# Designing a nanobody against DNA polymerase V

The target is DNA polymerase V from Enterobacterales.

Target sequence: MARRYEIYSAFSSAICYETPRGQTVRASDFVRELASFNHHWTLEEASEWIGRYQLSFRLYAEHPGGDKEFFLMNMGRVQRGG

Starting nanobody, numbered sequentially along its chain: QVQLQESGGGLVQPGGSLRLSCAASGRISNIYIMSWFRQAPGKEREFVAVAIFFFGKTFYADSVQGRFTVSRDDAKNTVYLQMNSLKPEDTAVYYCAIKINIGRTSKEQYWGQGTQVTVSS

This is the structural model for those sequences.
């Protein structure tokens, strides 16, 4: 579906670089980027998507309002198979 | 600042091919998303293709999947849209757009001015 490109685009646009943890994504930034494509996800939906589909990112902080922050753990390596 | 110049549009017969170019001036090493959109007269601008560099992924609109290919030439600071098996419904002004990182959290988006593609006998 064409909507997958919007989700991947939004996630990529939400990446912060050169942070103390390297590359990070904050769920609220991902929500904002999704909204630019008219996708109105909750923080929980955004966080769940990251945990489910971005296996190289790991949760490392939770900010006020349930705003989770994830860092790139293995430099974008894709885990294969089960 | 990045400036974009599209080229390669023109008139072509159904079934034909065109290769659009989008030449970027300035620093393009920080591009993280490169997109093609199109707009036919009286219609909303629609997505055609995107390269998302963080993931190494490309996506295409269903209407062009299998016929269009995005590529780039870093030596020329140029991205391309190869359009094969063109149909009259591909007639539109084609725009390239890029998103770049300009700082740790700062991002900007730039659009070209468009190039006309007309598919007609």
């Amino acid at each position: 579906m064409a909507r997958r490109y919007e989700i991947y685009s939004a996630f990529s646009s939400a990446i912060c670089y050169e942070t103390p943890r390297g590359q990070t994504v904050r769920a609220s930034d991902f929500v904002r980027e999704l909204a630019s494509f008219n996708h109105h996800w909750t923080l929980e939906e955004a966080s769940e998507w990251i945990g489910r589909y971005q296996l190289s990112f790991r949760l490392y902080a939770e900010h006020p309002g349930g705003d989770k922050e994830f860092f790139l753990m293995n430099m974008g390596r894709v885990q294969r198979g089960g | 600042q990045v400036q974009l110049q599209e080229s390669g549009g023109g008139l072509v017969q159904p079934g034909g091919s065109l290769r659009l170019s989008c030449a970027a001036s300035g620093r393009i090493s920080n591009i993280y998303i490169m997109s093609w959109f199109r707009q036919a007269p009286g219609k909303e601008r629609e997505f055609v293709a995107v390269a998302i560099f963080f993931f190494g992924k490309t996506f295409y609109a269903d209407s062009v999947q299998g016929r269009f290919t995005v590529s780039r030439d870093d030596a020329k600071n140029t991205v391309y849209l190869q359009m094969n098996s063109l149909k009259p419904e591909d007639t539109a002004v084609y725009y390239c757009a890029i998103k770049i990182n300009i700082g740790r959290t700062s991002k900007e988006q730039y659009w070209g001015q468009g190039t006309q593609v007309t598919v007609s006998s």

Every structure and binding outcome here comes from computation rather than experiment.

## CDR contacts around the target's N-terminal helix

Variant 1 changes binder Ile52 to Val and Arg104 to Phe. Ile52 rests on target Tyr8 and Ser9; Arg104 lies along target Tyr17 to Thr19, sharing a backbone hydrogen bond with Tyr17. Is predicted binding stronger, weaker or unchanged?

Prediction: Weaker, so the starting design remains the baseline. Val52 only grazes the helix, and Phe104 loses Tyr17. Valine may be too short, though neither mutation is tested alone.

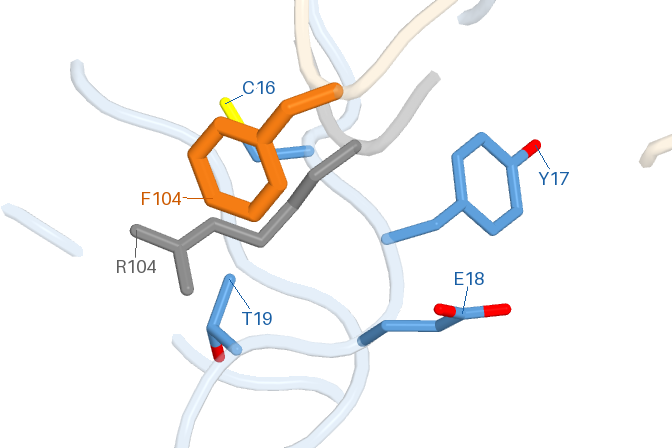
Arg104 to Phe beside target Tyr17 to Thr19, with the old side chain gray, the new one orange and target residues blue. These views use one predicted model apiece and draw its polar contacts as dashes; the discussion ignores those that don't recur across predictions.

Variant 2 changes binder Tyr32, which lies against target Ser12 and Ser13, to Leu. How would you characterise the modelled outcome?

Prediction: Improved binding, and Leu32 joins the baseline. It meets target Tyr17, while binder Lys99 gains a hydrogen bond to target Ser13. The smaller hydrophobic side chain may let neighbouring loops settle better.

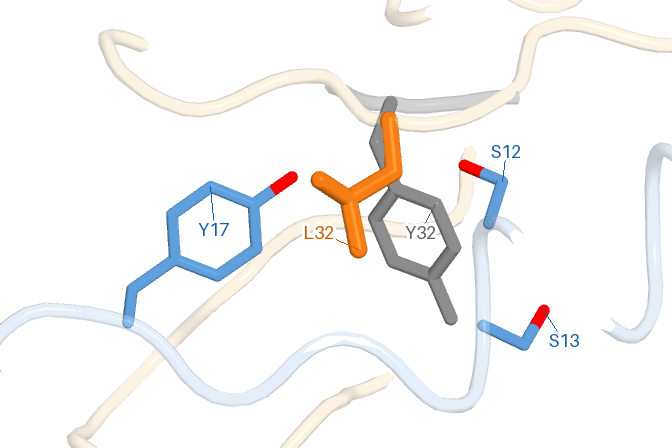
Tyr32 to Leu beside target Ser12, Ser13 and Tyr17.

Variant 3 changes binder Leu32 to Arg and Phe59 to Thr. Leu32 touches target Tyr17; Phe59 covers target Arg4, Tyr5 and Tyr8. Is the binder expected to be stickier?

Prediction: No, far less sticky. Arg32 hydrogen-bonds to Tyr17, but Thr59 keeps only Tyr5, the pose shifts and CDR3 rearranges its hydrogen bonds. Losing the aromatic ring may unseat the helix, though Arg32 could contribute.

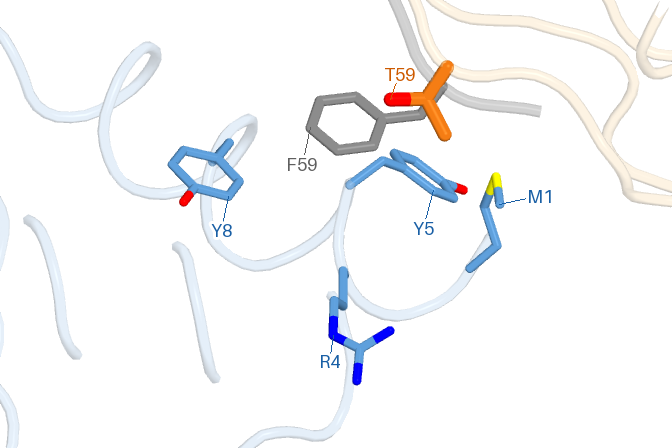
Phe59 to Thr beside target Arg4, Tyr5 and Tyr8.

Variant 4 changes binder Phe53 to Val and Arg104 to Lys. Phe53 has no lasting target contact; Arg104 bonds backbone to backbone with target Tyr17 and touches Thr19. Could you say whether computed affinity improves?

Prediction: Yes, it improves, and both mutations enter the baseline. Val53 also lacks a lasting contact, and Lys104 keeps only the backbone bond. The contacts do not explain the gain.

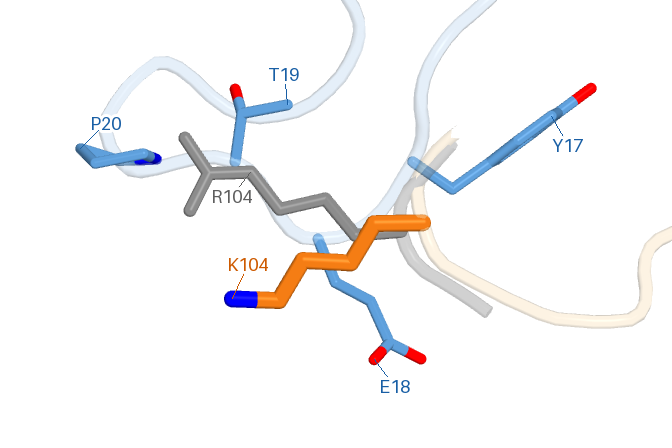
Arg104 to Lys beside target Tyr17 to Pro20.

Variant 5 changes binder Phe55 to Leu and Lys107 to Arg. Phe55 nestles against target Tyr8, Phe11 and Gln54; Lys107 hydrogen-bonds to the target Ile15 backbone. What is the expected affinity change?

Prediction: A decrease. Arg107 adds a bond to the target Ser13 backbone, but Leu55 reaches only Phe11. Lost aromatic packing plausibly outweighs the new bond.

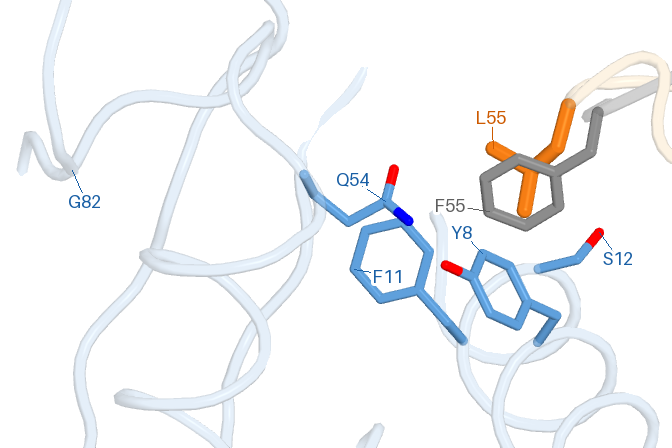
Phe55 to Leu beside target Tyr8, Phe11 and Gln54.

## The helix and the loop that follows it

Variant 6 changes binder Ile52 to Leu and Asn101 to Gln. Ile52 sits on target Tyr8 and Ser9; Asn101 just brushes target Tyr17. Is the predicted binder stronger, weaker or no different?

Prediction: Stronger, and the baseline takes both mutations. Leu52 keeps the same partners. Gln101 lies against target Cys16 and Tyr17 and hydrogen-bonds to the Tyr17 backbone, while binder Lys104 loses its bond there and CDR1 gains contacts. Glutamine's extra reach may help, but its share cannot be separated from leucine's.

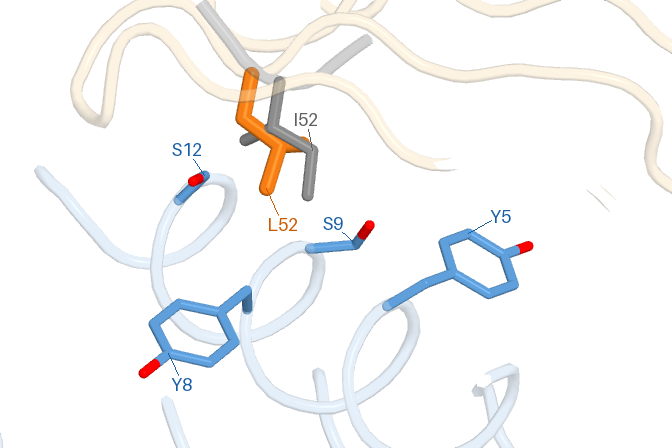
Ile52 to Leu beside target Tyr8 and Ser9.

Variant 7 changes binder Lys99 to Asn and Gln101 to Val. Lys99 hydrogen-bonds to target Ser13 and forms a salt bridge with Glu33; Gln101 holds target Cys16 and Tyr17. How would you describe the modelled binding?

Prediction: Severely impaired. Asn99 scarcely reaches Ser13, and Val101 merely rests on Tyr17. The likely cause is that these shorter, uncharged side chains give up the salt bridge and hydrogen bonds.

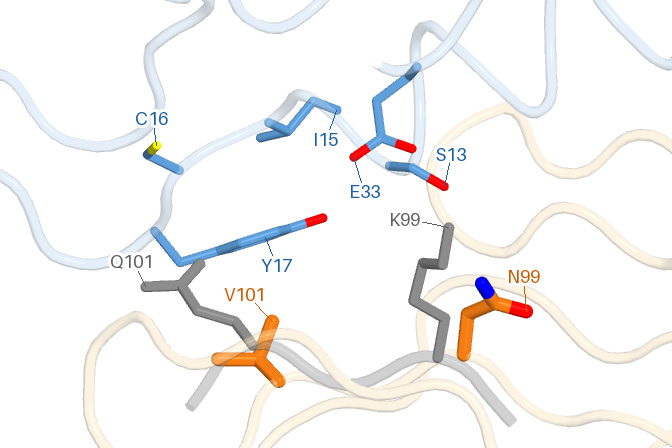
Lys99 to Asn and Gln101 to Val beside target Ser13, Tyr17 and Glu33.

Variant 8 changes binder Leu32 to Ile and Lys107 to Ser. Leu32 touches target Ser13 and Tyr17; Lys107 now bonds to the target backbone at Ser13 and Ile15. Should the modelled binder be stickier?

Prediction: No, less sticky. Ile32 keeps only Tyr17, Ser107 makes no stable contact, and neighbouring packing thins. Serine is probably too short to replace lysine, though Ile32 may also cost something.

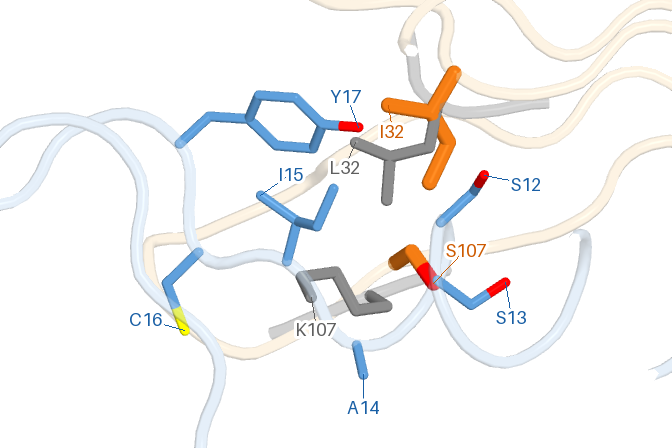
Leu32 to Ile and Lys107 to Ser beside target Ser13, Ile15 and Tyr17.

Variant 9 changes binder Ile33 to Val and Lys57 to Arg. Ile33 contacts target Ser9 and Ser12; Lys57 sits near the similarly charged target Arg4. Can you tell whether predicted affinity improves?

Prediction: No, it is about steady, and the baseline stands. Val33 keeps Ser12, and Arg57 leaves the like charges close. Binder Lys107 gains contacts while Lys99 loses its hydrogen bond, so small effects may cancel.

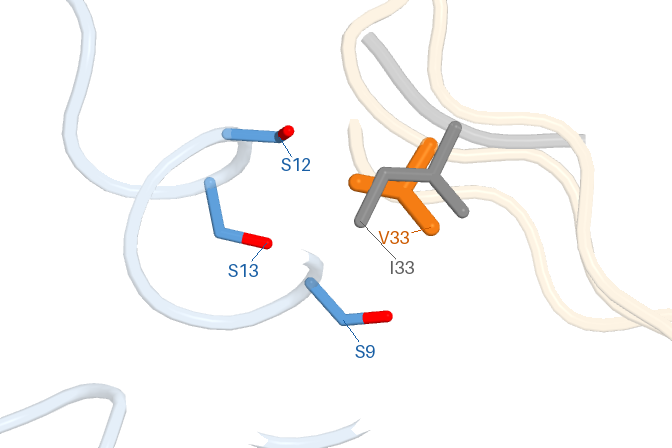
Ile33 to Val beside target Ser9, Ser12 and Ser13.

## The target's hydrophobic patch and exposed backbone

Variant 10 changes binder Phe54, which presses against target Ile15, Phe57 and Leu72, to Val. What affinity change is expected?

Prediction: A large decrease. Val54 keeps Ile15 but trades the others for target Tyr17 and Val78. As a lone mutation, it suggests that this hydrophobic patch needs a large side chain to span it.

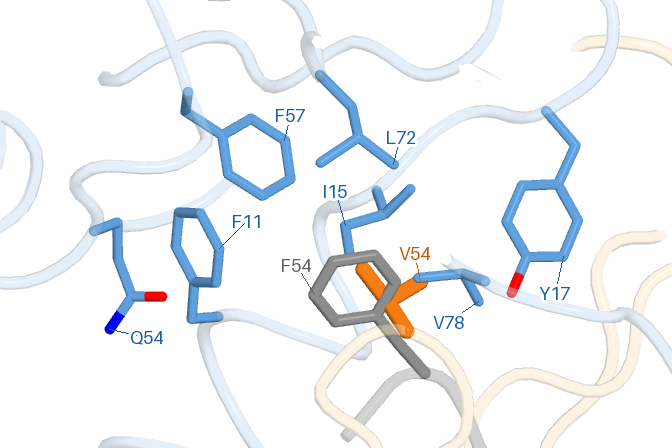
Phe54 to Val beside target Ile15, Phe57 and Leu72.

Variant 11 changes binder Leu32 to Pro and Phe59 to Ile. Leu32 meets target Ser13 and Tyr17; Phe59 meets target Tyr5 and Tyr8. Is computed binding stronger, weaker or the same?

Prediction: Much weaker. Both positions keep their partners, and Pro32 adds target Ser12, but binder Phe54 loses target Leu72 and binder Phe55 loses target Tyr8. Either a rigid proline or the missing ring may disturb that packing.

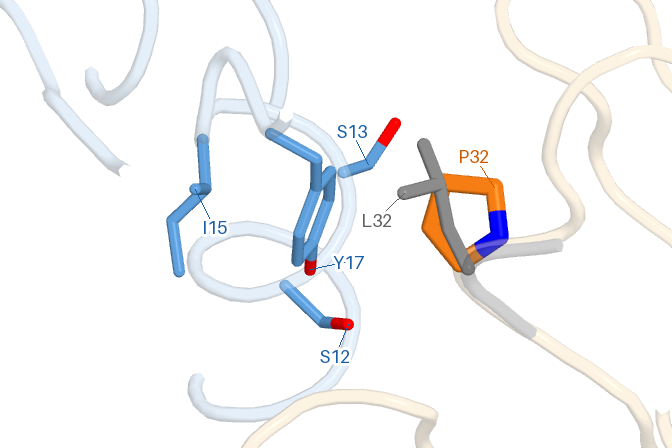
Leu32 to Pro beside target Ser12, Ser13 and Tyr17.

Variant 12 changes binder Lys107, hydrogen-bonded to the target backbone at Ser13 and Ile15, to Leu. How would you characterise the predicted binding?

Prediction: Greatly impaired. Leu107 touches Ser13, but the bonds vanish, and binder Leu32, Lys99 and Gln101 each lose some packing. Lysine's amino group probably anchors CDR3 to carbonyls at the helix end, which a hydrocarbon cannot do.

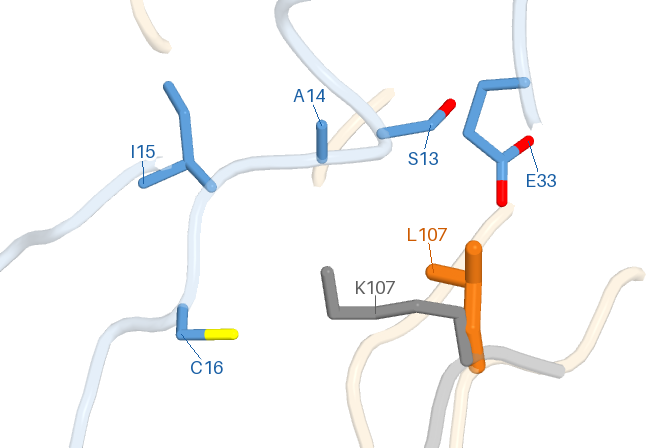
Lys107 to Leu beside target Ser13 to Cys16.

Variant 13 changes binder Phe55 to Val and Lys104 to Arg. Phe55 contacts target Tyr8, Phe11 and Gln54; Lys104 skims target Cys16 and Tyr17. Is a stickier binder expected?

Prediction: No, a far less sticky one. Val55 touches only target Phe11 and Ser12, while Arg104 stays peripheral. The missing ring is the likelier cause, since position 104 has little contact either way.

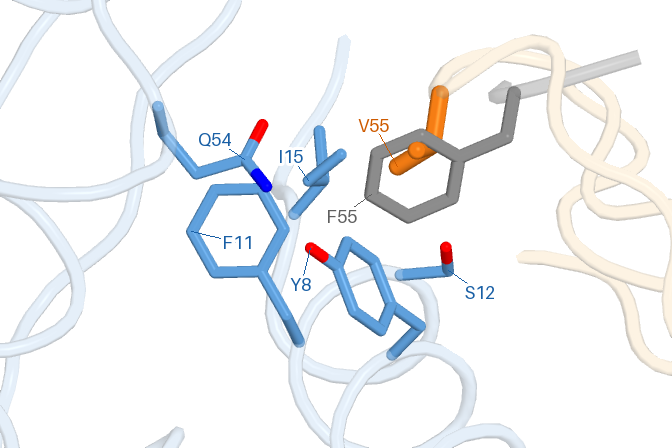
Phe55 to Val beside target Tyr8, Phe11 and Ser12.

Variant 14 changes binder Phe55 to Tyr and Gln101 to Tyr. Phe55 lies among target Tyr8, Phe11 and Gln54; Gln101 engages target Cys16 and Tyr17. Would you say modelled affinity improves?

Prediction: No, it drops sharply. Both tyrosines keep the old contacts, and Tyr55 adds a hydrogen bond to Gln54, but binder Asn30 and Leu32 lose some packing. Added bulk may displace CDR1, though the contacts hardly explain so large a drop.

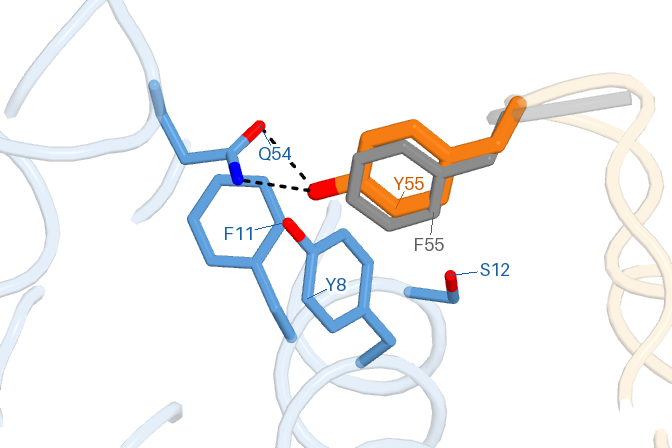
Phe55 to Tyr beside target Tyr8, Phe11 and Gln54.

Variant 15 changes binder Lys104, in glancing contact with target Cys16 and Tyr17, to Pro. What is the expected affinity change?

Prediction: None to speak of, and the baseline keeps lysine. Pro104 grazes Cys16, and binder Lys107 adds a bond to the target Ala14 backbone. The side chain at 104 appears to contribute little in this baseline.

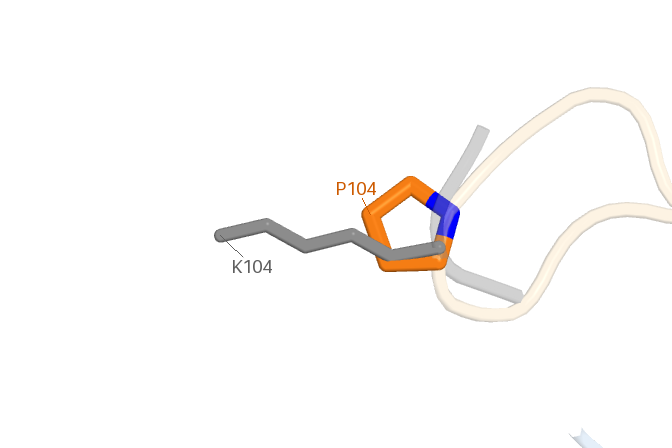
Lys104 to Pro, with no target residue near enough to draw.

## The helix face from Tyr8 to Ser13

Variant 16 changes binder Phe55, set against target Tyr8, Phe11 and Gln54, to Met. Is the predicted binder stronger, weaker or unchanged?

Prediction: Weaker. Met55 retains only Tyr8. This isolated mutation suggests that hydrophobicity alone is insufficient: a flexible chain covers the site less well than a flat ring.

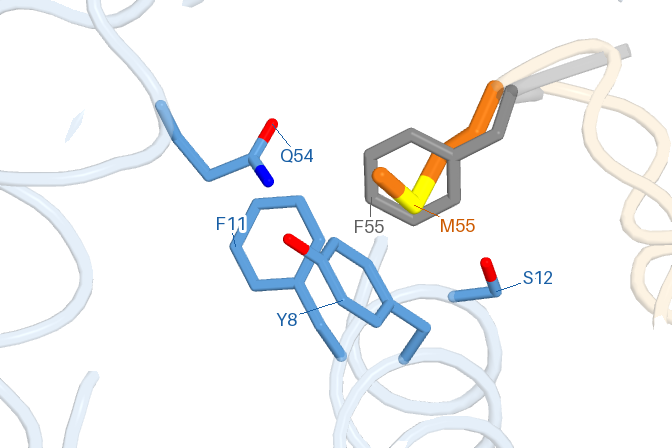
Phe55 to Met beside target Tyr8, Phe11 and Gln54.

Variant 17 changes binder Leu32 to Phe and Leu52 to Arg. Leu32 rests on target Ser13 and Tyr17, and Leu52 on target Tyr8 and Ser9. How would you describe the computed outcome?

Prediction: Severely impaired binding. The binder cannot be placed reliably, so its new contacts are unknown. Forcing a long, charged arginine against the helix is one possible cause, and crowding by Phe32 is another.

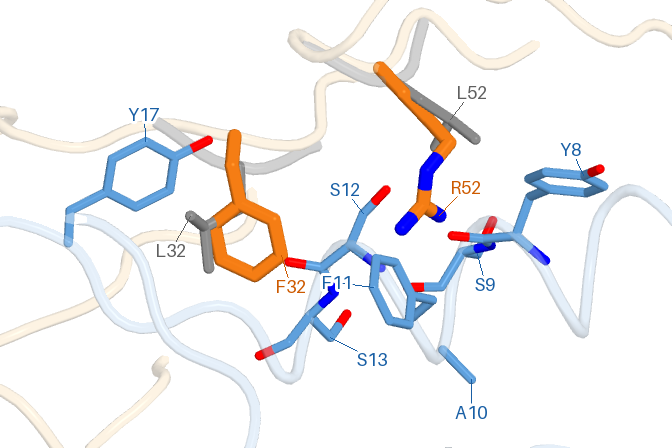
Leu32 to Phe and Leu52 to Arg, overlaid on the baseline pose, beside target Tyr8 to Ser13 and Tyr17.

Variant 18 changes binder Phe55 to Leu and Lys99 to Leu. Phe55 touches target Tyr8, Phe11 and Gln54; Lys99 bonds to target Ser13 and Glu33. Is the modelled binder likely to be stickier?

Prediction: No, much less sticky. Leu55 again keeps only Phe11, and Leu99 touches Ser13 without a hydrogen bond or salt bridge. The aromatic and polar losses probably compound.

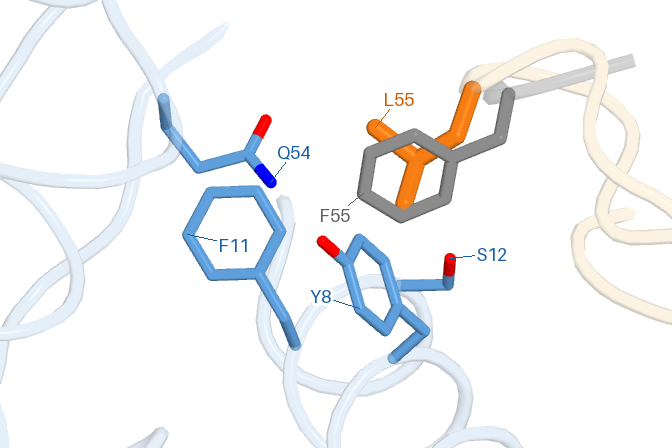
Phe55 to Leu beside target Tyr8, Phe11 and Gln54.

Variant 19 changes binder Ile33 to Asn and Phe55 to Val. Ile33 lies on target Ser9 and Ser12, and Phe55 on target Tyr8, Phe11 and Gln54. Could you judge whether predicted affinity improves?

Prediction: No, it falls steeply. Asn33 hydrogen-bonds to target Ser9, Ser12 and Ser13, but binder Lys99 loses its bond to Ser13, and Val55 gives up Tyr8 and Gln54. The new polar contacts apparently cannot offset these losses.

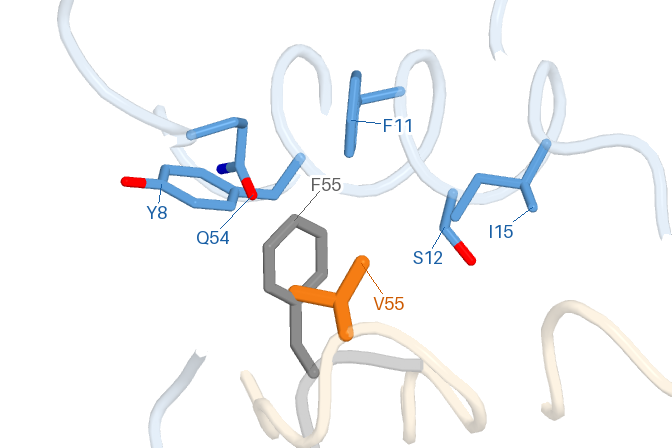
Phe55 to Val beside target Tyr8, Phe11 and Ser12.

## The whole interface

The best design is variant 6, predicted to bind far better than the start. It carries Tyr32 to Leu, Ile52 to Leu, Phe53 to Val, Asn101 to Gln and Arg104 to Lys.

Final sequence: QVQLQESGGGLVQPGGSLRLSCAASGRISNILIMSWFRQAPGKEREFVAVALVFFGKTFYADSVQGRFTVSRDDAKNTVYLQMNSLKPEDTAVYYCAIKIQIGKTSKEQYWGQGTQVTVSS

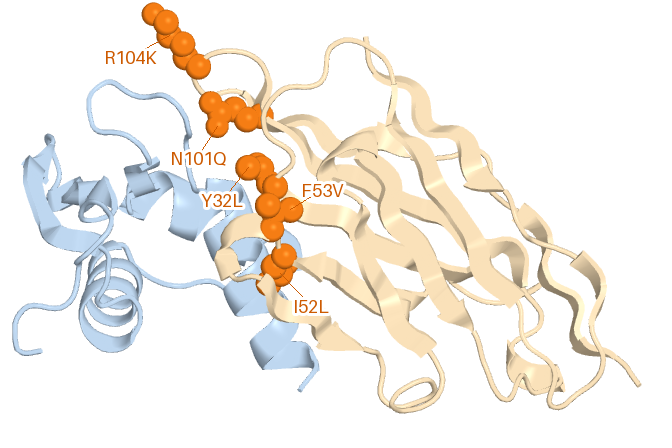
The final complex, with the target pale blue, the binder pale orange and side chains that differ from the start as orange spheres.

The predictions favor phenylalanines in CDR2: binder Phe54 against target Ile15, Phe57 and Leu72, and binder Phe55 against target Tyr8, Phe11 and Gln54. Binder Phe59 also seems preferred on target Tyr5 and Tyr8, though that rests on paired mutations. Leucine suits binder positions 32 and, less certainly, 52.

In CDR3 they favor long polar side chains. Binder Lys107 bonds to the target backbone at Ser13 and Ile15. Paired mutations also support binder Lys99, reaching target Ser13 and Glu33, and binder Gln101, reaching the target Tyr17 backbone. Binder position 104 looks more tolerant.

They argue against shrinking the contacting aromatic rings, replacing the polar anchors with short or hydrophobic side chains, and accepting a new hydrogen bond at the expense of established packing.